# Nanobody mutations against a DUF4258 domain-containing protein

The target is a DUF4258 domain-containing protein from Gammaproteobacteria.

Target sequence: MDENNQPIVTFPLQDKVAKQIIRDLASNQTHKVRFGQHAKQRMTERNVTIRQVFDVLKSANSYFTERPHLTPGGSWKCNLLGIAAGERIEVVIDLKECETEPNAYIVTVMVK

Starting nanobody, numbered sequentially along the chain: QVQLQESGGGLVQAGGSLRLSCAASGTTDGIDVMGWYRQAPGKEREFVATIKRDGRTRYADSVKGRFTISRDNAKNTVYLQMNSLKPEDTAVYYCAVAAQNEYDPYDEKDYWGQGTQVTVSS

A model of the two together, with the target as the first chain:
């Protein structure tokens, strides 16, 4: 953790660090979590609310079904599965700028 | 639909230099990040260097000071100047780009080249 209580990010991005970043964004910096058009469409089709997605992102009980992997753009994609309002929801996340100004792009959601 | 064509690989003695090139063609308007990755036999693919359209660069620690990435935005071409080559730099080098969606810059598409072999002999 640095002086701002942010995790120290190394290469490659560790699962624990990625999860800490996701939880911090969803809990304390919600404006840095953006939903893609495809994610919004899937949420409408499956009756998944933004609150449910944030609950999955914040939960200590959510776990990776796909571990963070590096993209050509230098971001890290992962899939996080959790339970929110009785639904099993898998969120596909593209974590950007993890070493500087972490932010998240929600690529899609799936109901399991 | 972006196509990538790498060139410039080959065999070189330790201490030597090579310059890799990668030209992007097709729908190139959204290309923001261009970069190089490499994969040695028996190892995972690793990051080497990236360069954004505005010229900002990033390097893996193992190549800092020896490798220089640059780009020609008009030609949609990225270059990797590799100096002071070591046998440990032997790998297949892959060009990769991330192209931003015109309407959503956070919706990025990934494209990978076929790779070019770099072999550094003792």

All structures and binding effects here are predicted, not measured, and may be mistaken.

## Trial 1: p.Tyr106Gln

The binder's CDR3 Tyr106 hydrogen-bonds to target Arg34, touches Tyr105, and meets Lys96 through packing and a backbone hydrogen bond. Would a glutamine variant bind better or worse than the starting design?

Result: Neither; predicted binding is about the same. Gln106 keeps only the Tyr105 contact, suggesting the others are dispensable at this stage.

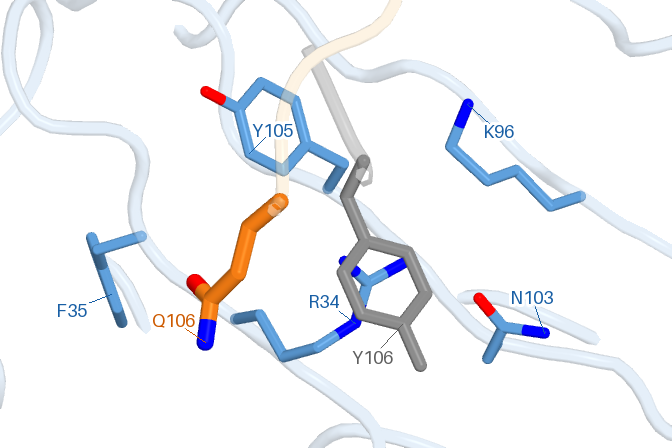
p.Tyr106Gln near target Arg34, Lys96 and Tyr105, with the old side chain gray, the new one orange and target residues blue. Dashes in these pictures mark polar contacts in a single prediction; only those that persist from model to model count as bonds in the text.

## Trial 2: p.Glu108Arg

The binder's CDR3 Glu108 forms a salt bridge with target Lys96 but lies near the like-charged Asp94. Would arginine hurt binding?

Result: Yes, it is predicted to hurt. No reliable pose emerges. Reversing the charge probably turns attraction to Lys96 into repulsion.

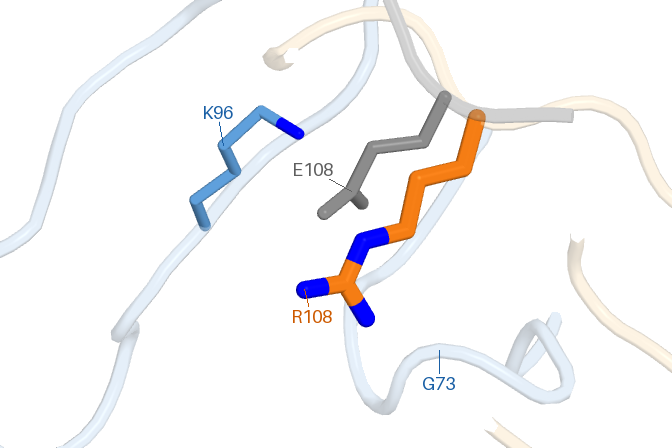
p.Glu108Arg beside target Gly73 and Lys96.

## Trial 3: p.Asp104Leu

The binder's CDR3 Asp104 touches and hydrogen-bonds to target Tyr105. How would leucine affect the bound state?

Result: The modelled complex is greatly destabilised, and its pose is uncertain. Leucine is similar in size, but its side chain cannot hydrogen-bond, which may explain the loss.

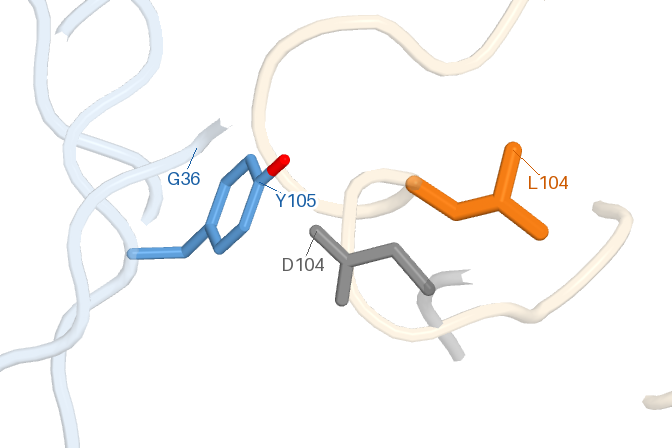
p.Asp104Leu overlaid on the earlier pose, near target Gly36 and Tyr105.

## Trial 4: p.Glu108Tyr

The binder's Glu108 pairs with target Lys96, close to Asp94. Does tyrosine improve recognition of the target?

Result: No, predicted recognition worsens, with no dependable pose. A neutral ring would ease repulsion from Asp94, but losing the salt bridge seems to cost more.

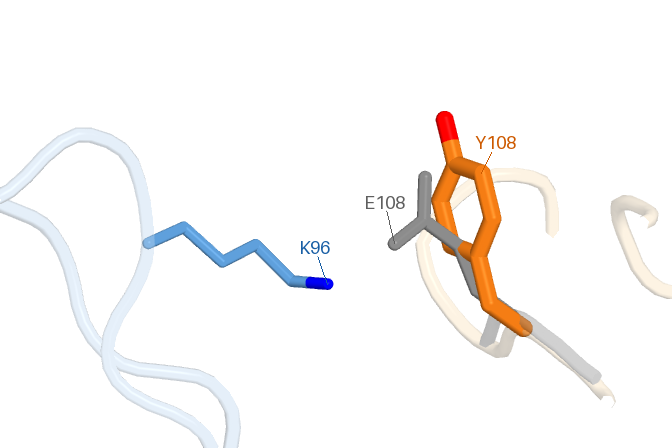
p.Glu108Tyr beside target Lys96.

## Trial 5: p.Asp107Ala

The binder's CDR3 Asp107 rests against target Tyr105. Would an alanine variant bind better or worse than the running best?

Result: About the same, by prediction, so the starting design stays. Ala107 still touches Tyr105, though the binder's Tyr106 loses its hydrogen bond to target Arg34. The charge at 107 appears unnecessary.

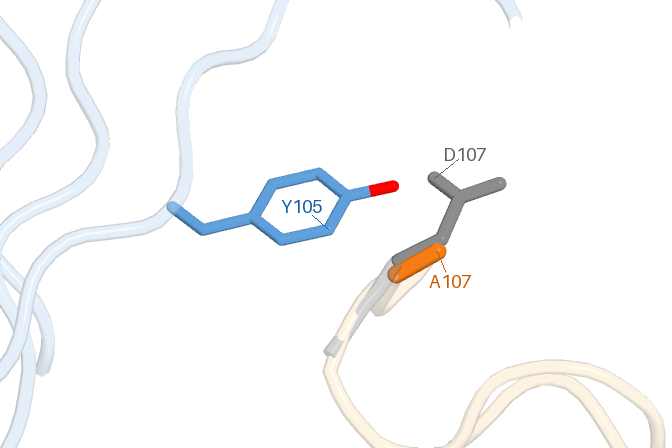
p.Asp107Ala beside target Tyr105.

## Trial 6: p.Asp110Tyr

The binder's CDR3 Asp110 lies against Pro72, in a target loop. Would tyrosine hurt binding?

Result: No, it is predicted to help, and this variant becomes the running best. Tyr110 contacts target Thr71 and Pro72 and hydrogen-bonds to Thr71, Ser75 and Asp94. Its ring probably covers the loop while its hydroxyl reaches polar groups that aspartate cannot. The gain comes despite lost contacts between binder Phe47 and target Phe11, and between binder Arg58 and target Glu99.

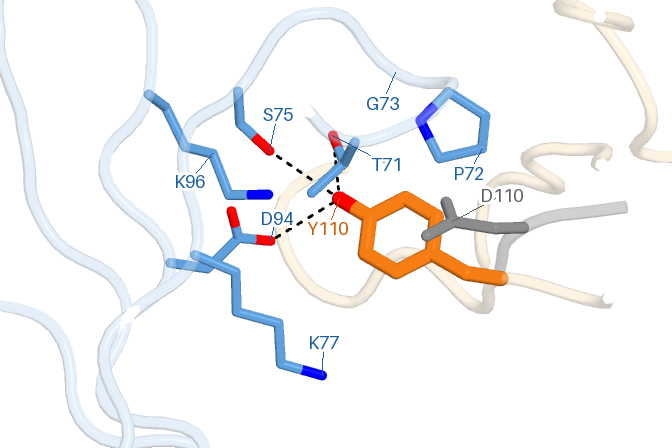
p.Asp110Tyr among target Thr71, Pro72, Ser75 and Asp94.

## Trial 7: p.Ala98Val

The binder's CDR3 Ala98 also touches target Pro72. What would valine do to the bound state?

Result: The modelled complex is greatly stabilised, and the running best now carries p.Ala98Val + p.Asp110Tyr. Val98 still meets Pro72, and its extra methyl groups plausibly fit the proline ring more snugly.

Other contacts rearrange and may contribute. The binder's framework Tyr37 moves its hydrogen bond from the backbone of target Thr71 to that of Gly74. Binder Glu44 and Tyr110 gain contact with target Pro12 and Gly73 respectively, while binder Phe47 and Tyr106 stop packing against Leu70 and Lys96.

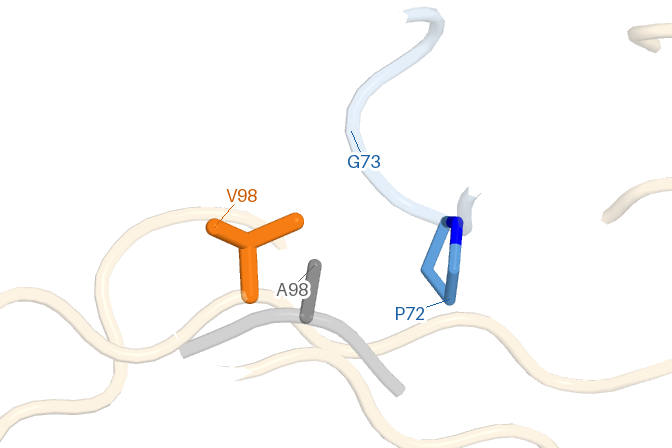
p.Ala98Val beside target Pro72 and Gly73.

## Trial 8: p.Asp107Met

The binder's Asp107 still rests against target Tyr105. Does methionine improve recognition?

Result: No, predicted recognition worsens sharply, and the binder cannot be placed reliably. Since alanine was tolerated in the starting design, methionine's length is a likelier cause than the lost charge.

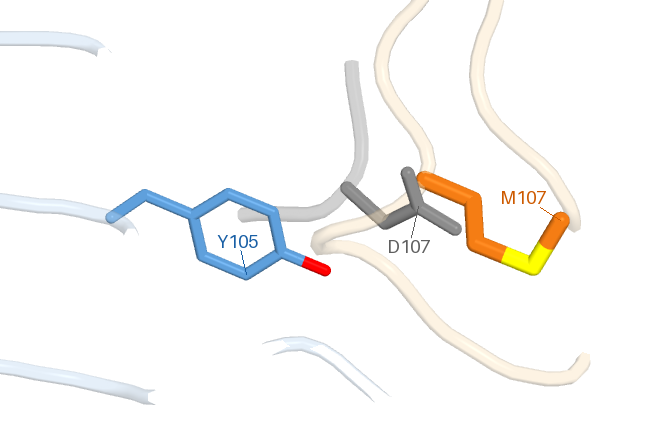
p.Asp107Met overlaid on the earlier pose, beside target Tyr105.

## Trial 9: p.Glu102Arg

The binder's CDR3 Glu102 has no lasting contact with the target. Would an arginine variant bind better or worse than the running best?

Result: Neither; expected binding is about the same, and the mutation is not kept. Arg102 also finds no stable partner, probably why even a charge reversal matters little.

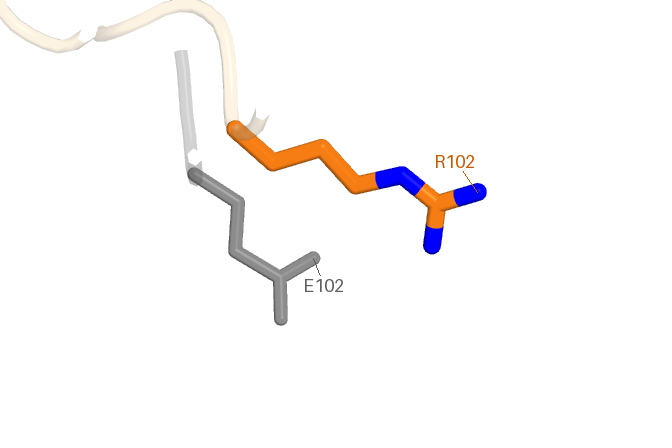
p.Glu102Arg, with no target residue close enough to draw.

## Trial 10: p.Tyr103Leu

The binder's CDR3 Tyr103 makes no consistent target contact. Would leucine hurt binding?

Result: No real effect is predicted, and the running best stands. Leu103 also stays clear of the target, so the ring seems unnecessary here.

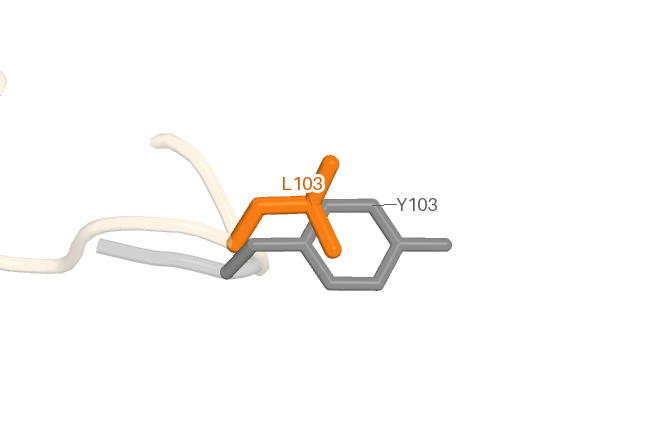
p.Tyr103Leu, with no target residue within drawing range.

## Trial 11: p.Tyr106Ile

The binder's Tyr106 now touches target Arg34 and Tyr105, hydrogen-bonds to Arg34, and has a backbone hydrogen bond with Lys96. How would isoleucine affect the bound state?

Result: The modelled complex is strongly destabilised, with no trustworthy pose. Glutamine was tolerated earlier, so losing the ring may not be the whole explanation. A nonpolar side chain branched near the backbone may suit this site poorly, or the rearranged interface may depend more on tyrosine.

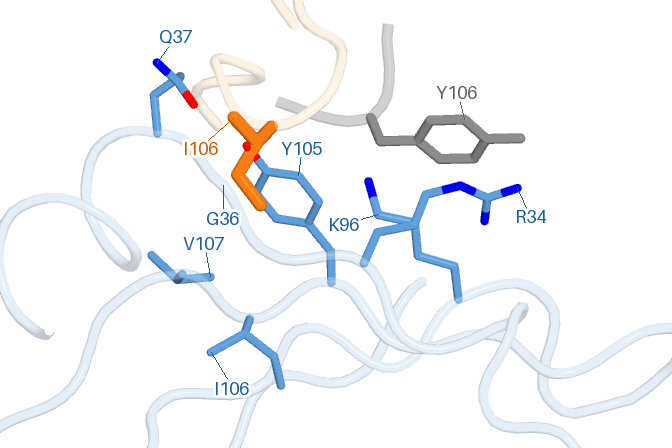
p.Tyr106Ile overlaid on the earlier pose, near target Arg34, Lys96 and Tyr105.

## Trial 12: p.Glu108Asp

The binder's Glu108 retains its salt bridge to target Lys96, near Asp94. Does aspartate improve recognition?

Result: No, predicted recognition is far worse. Asp108 keeps the salt bridge and no longer sits close to Asp94, so the contacts do not explain the drop. One possibility is that the shorter side chain strains the loop to reach Lys96.

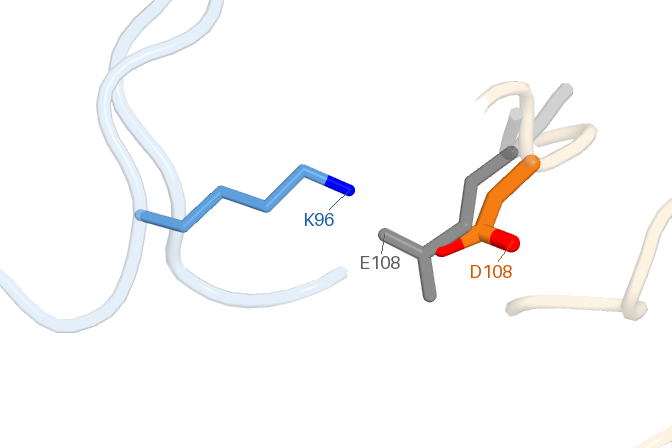
p.Glu108Asp beside target Lys96.

## Trial 13: p.Tyr110Asp

The binder's Tyr110 now lies against target Thr71, Pro72, Gly73, Lys77 and Asp94, hydrogen-bonding to Ser75 and Asp94. With Val98 present, would a variant that restores aspartate bind better or worse than the running best?

Result: Far worse, by prediction. Asp110 touches Thr71 and Pro72 and forms a salt bridge with Lys77, but tyrosine's hydrogen bonds disappear. The pose shifts, largely undoing the rearrangement that accompanied Val98, and binder Tyr106 loses its hydrogen bond to target Arg34. Valine alone apparently cannot hold that arrangement.

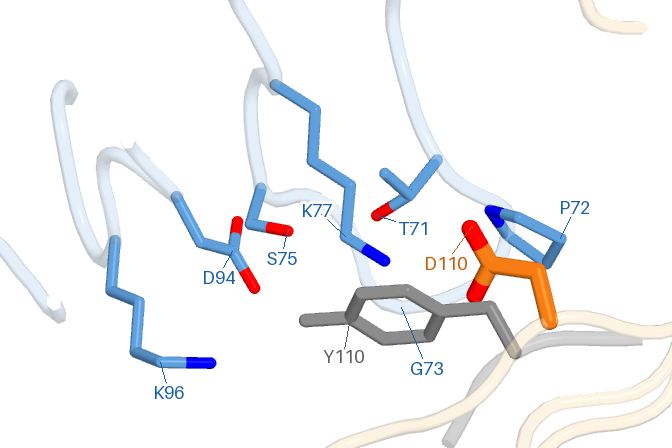
p.Tyr110Asp among target Thr71, Pro72, Ser75, Lys77 and Asp94.

## Trial 14: p.Asp104Leu

In the running best, the binder's Asp104 hydrogen-bonds to target Tyr105. Would leucine hurt binding in this background?

Result: Yes, it is predicted to hurt badly, again leaving the pose unresolved. The tighter modelled grip around target Pro72 does not seem to compensate for losing this polar contact.

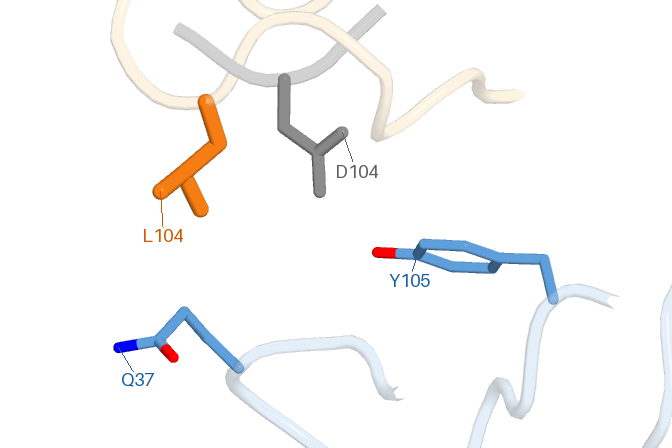
p.Asp104Leu overlaid on the earlier pose, near target Gln37 and Tyr105.

## Trial 15: p.Tyr110Trp

The binder's Tyr110 covers the target's Pro72 loop and hydrogen-bonds to Ser75 and Asp94. What would tryptophan do to the bound state?

Result: The modelled complex is greatly destabilised and has no convincing pose. Tryptophan is bulkier and lacks the hydroxyl, so the site probably needs tyrosine's shape and polar tip as well as an aromatic surface.

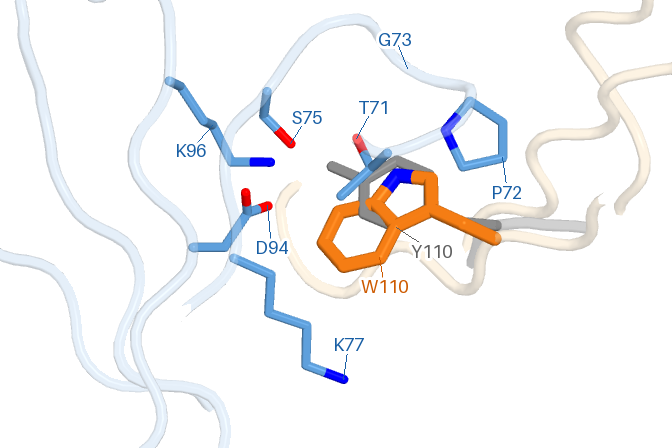
p.Tyr110Trp among target Pro72, Ser75, Lys77 and Asp94.

## Trial 16: p.Asp107Trp

The binder's Asp107 sits against target Tyr105. Does tryptophan improve recognition?

Result: No, predicted recognition falls steeply, and the placement is uncertain. Together with the methionine and alanine variants, this suggests room for only a small side chain.

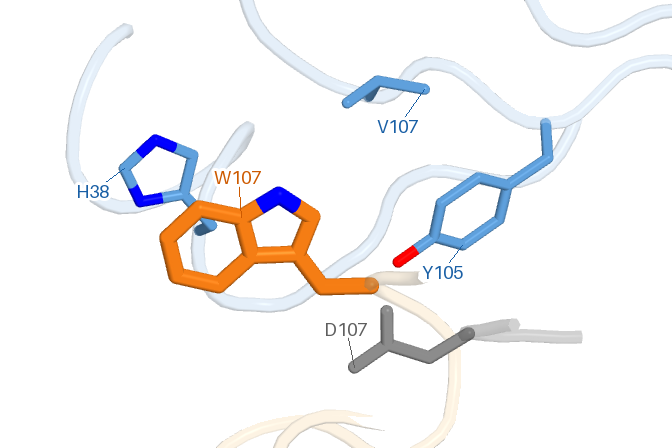
p.Asp107Trp near target His38, Tyr105 and Val107.

## Trial 17: p.Glu108Tyr

The binder's Glu108 pairs with target Lys96 beside Asp94. With Val98 and Tyr110 present, would a Tyr108 variant bind better or worse than the running best?

Result: It is expected to bind far worse. Tyr108 touches Lys96 but cannot form a salt bridge. The pose shifts, separating binder Asp107 from target Tyr105 and binder Tyr110 from target Lys77. Glutamate may therefore help position its neighbours.

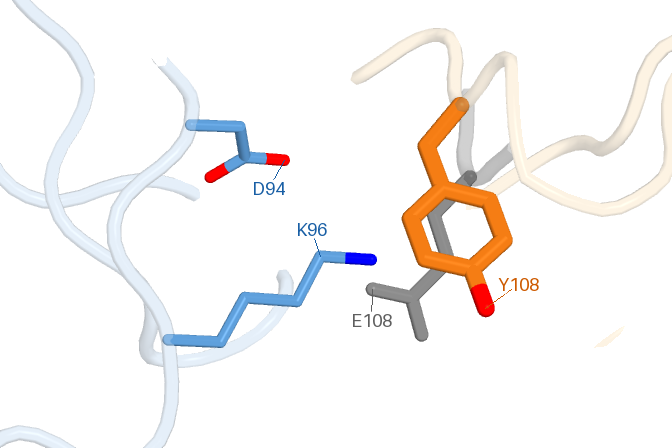
p.Glu108Tyr near target Asp94 and Lys96.

## Trial 18: p.Tyr111Asp

The binder's CDR3 Tyr111 only grazes target Pro72. Would aspartate hurt binding?

Result: Yes, severe harm is predicted, with no reliable pose. So slight a contact does not explain this; the ring may instead support the shape of CDR3.

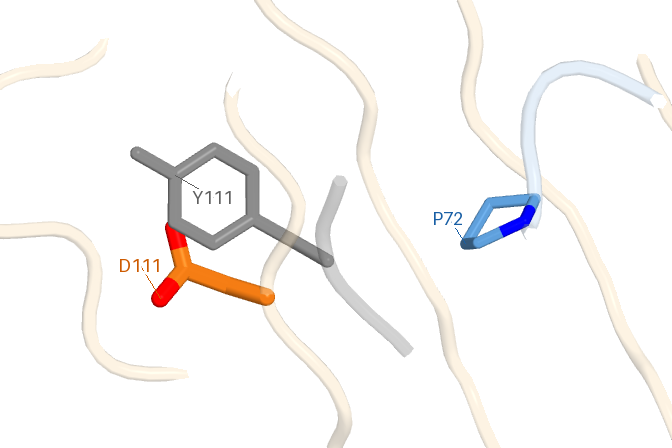
p.Tyr111Asp near target Pro72.

## Trial 19: p.Val98Arg

The binder's Val98 nestles against target Pro72. How would arginine affect the bound state?

Result: The modelled complex is strongly destabilised, and no clear pose emerges. A long, charged side chain probably cannot fit a nonpolar spot that accepts alanine and prefers valine.

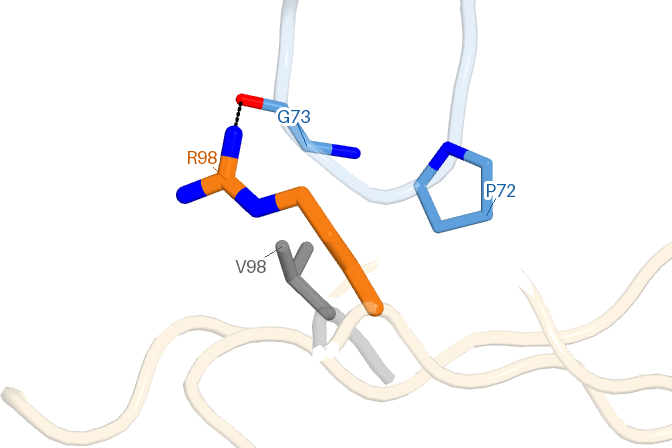
p.Val98Arg beside target Pro72 and Gly73.

## The final design

The overall best is p.Ala98Val + p.Asp110Tyr. It is predicted to bind far better than the starting design, with moderate confidence in the modelled interface.

Final sequence: QVQLQESGGGLVQAGGSLRLSCAASGTTDGIDVMGWYRQAPGKEREFVATIKRDGRTRYADSVKGRFTISRDNAKNTVYLQMNSLKPEDTAVYYCAVVAQNEYDPYDEKYYWGQGTQVTVSS

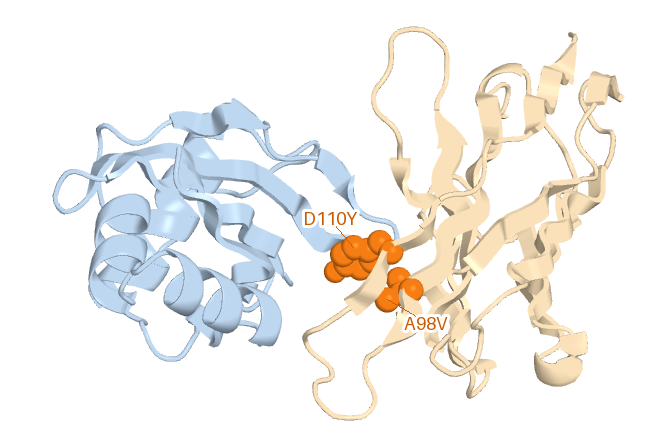
The whole final complex, with the target pale blue, the binder pale orange and the side chains that differ from the start as orange spheres.

## What this target wants from a binder

Around the target's Pro72 loop, the predictions favor a compact hydrophobic valine at binder position 98 and tyrosine at 110, which covers the loop and hydrogen-bonds to target Ser75 and Asp94. Binder Tyr37, Ala96 and Trp112 also contact this region, though none was varied.

Along the target's strands, they favor binder Asp104 for its hydrogen bond to Tyr105 and Glu108 for its salt bridge to Lys96. Position 107 appears to need a small side chain. Tyrosine is the safer choice at 106, facing target Arg34, although glutamine was tolerated in the starting design. Binder positions 102 and 103 seem permissive.

The predictions disfavor arginine at binder position 98, leucine at 104, isoleucine at 106, bulk at 107, and aspartate or tryptophan at 110. They also argue against replacing Glu108, even with aspartate, or exchanging Tyr111 for an acid, despite its slight contact with the target.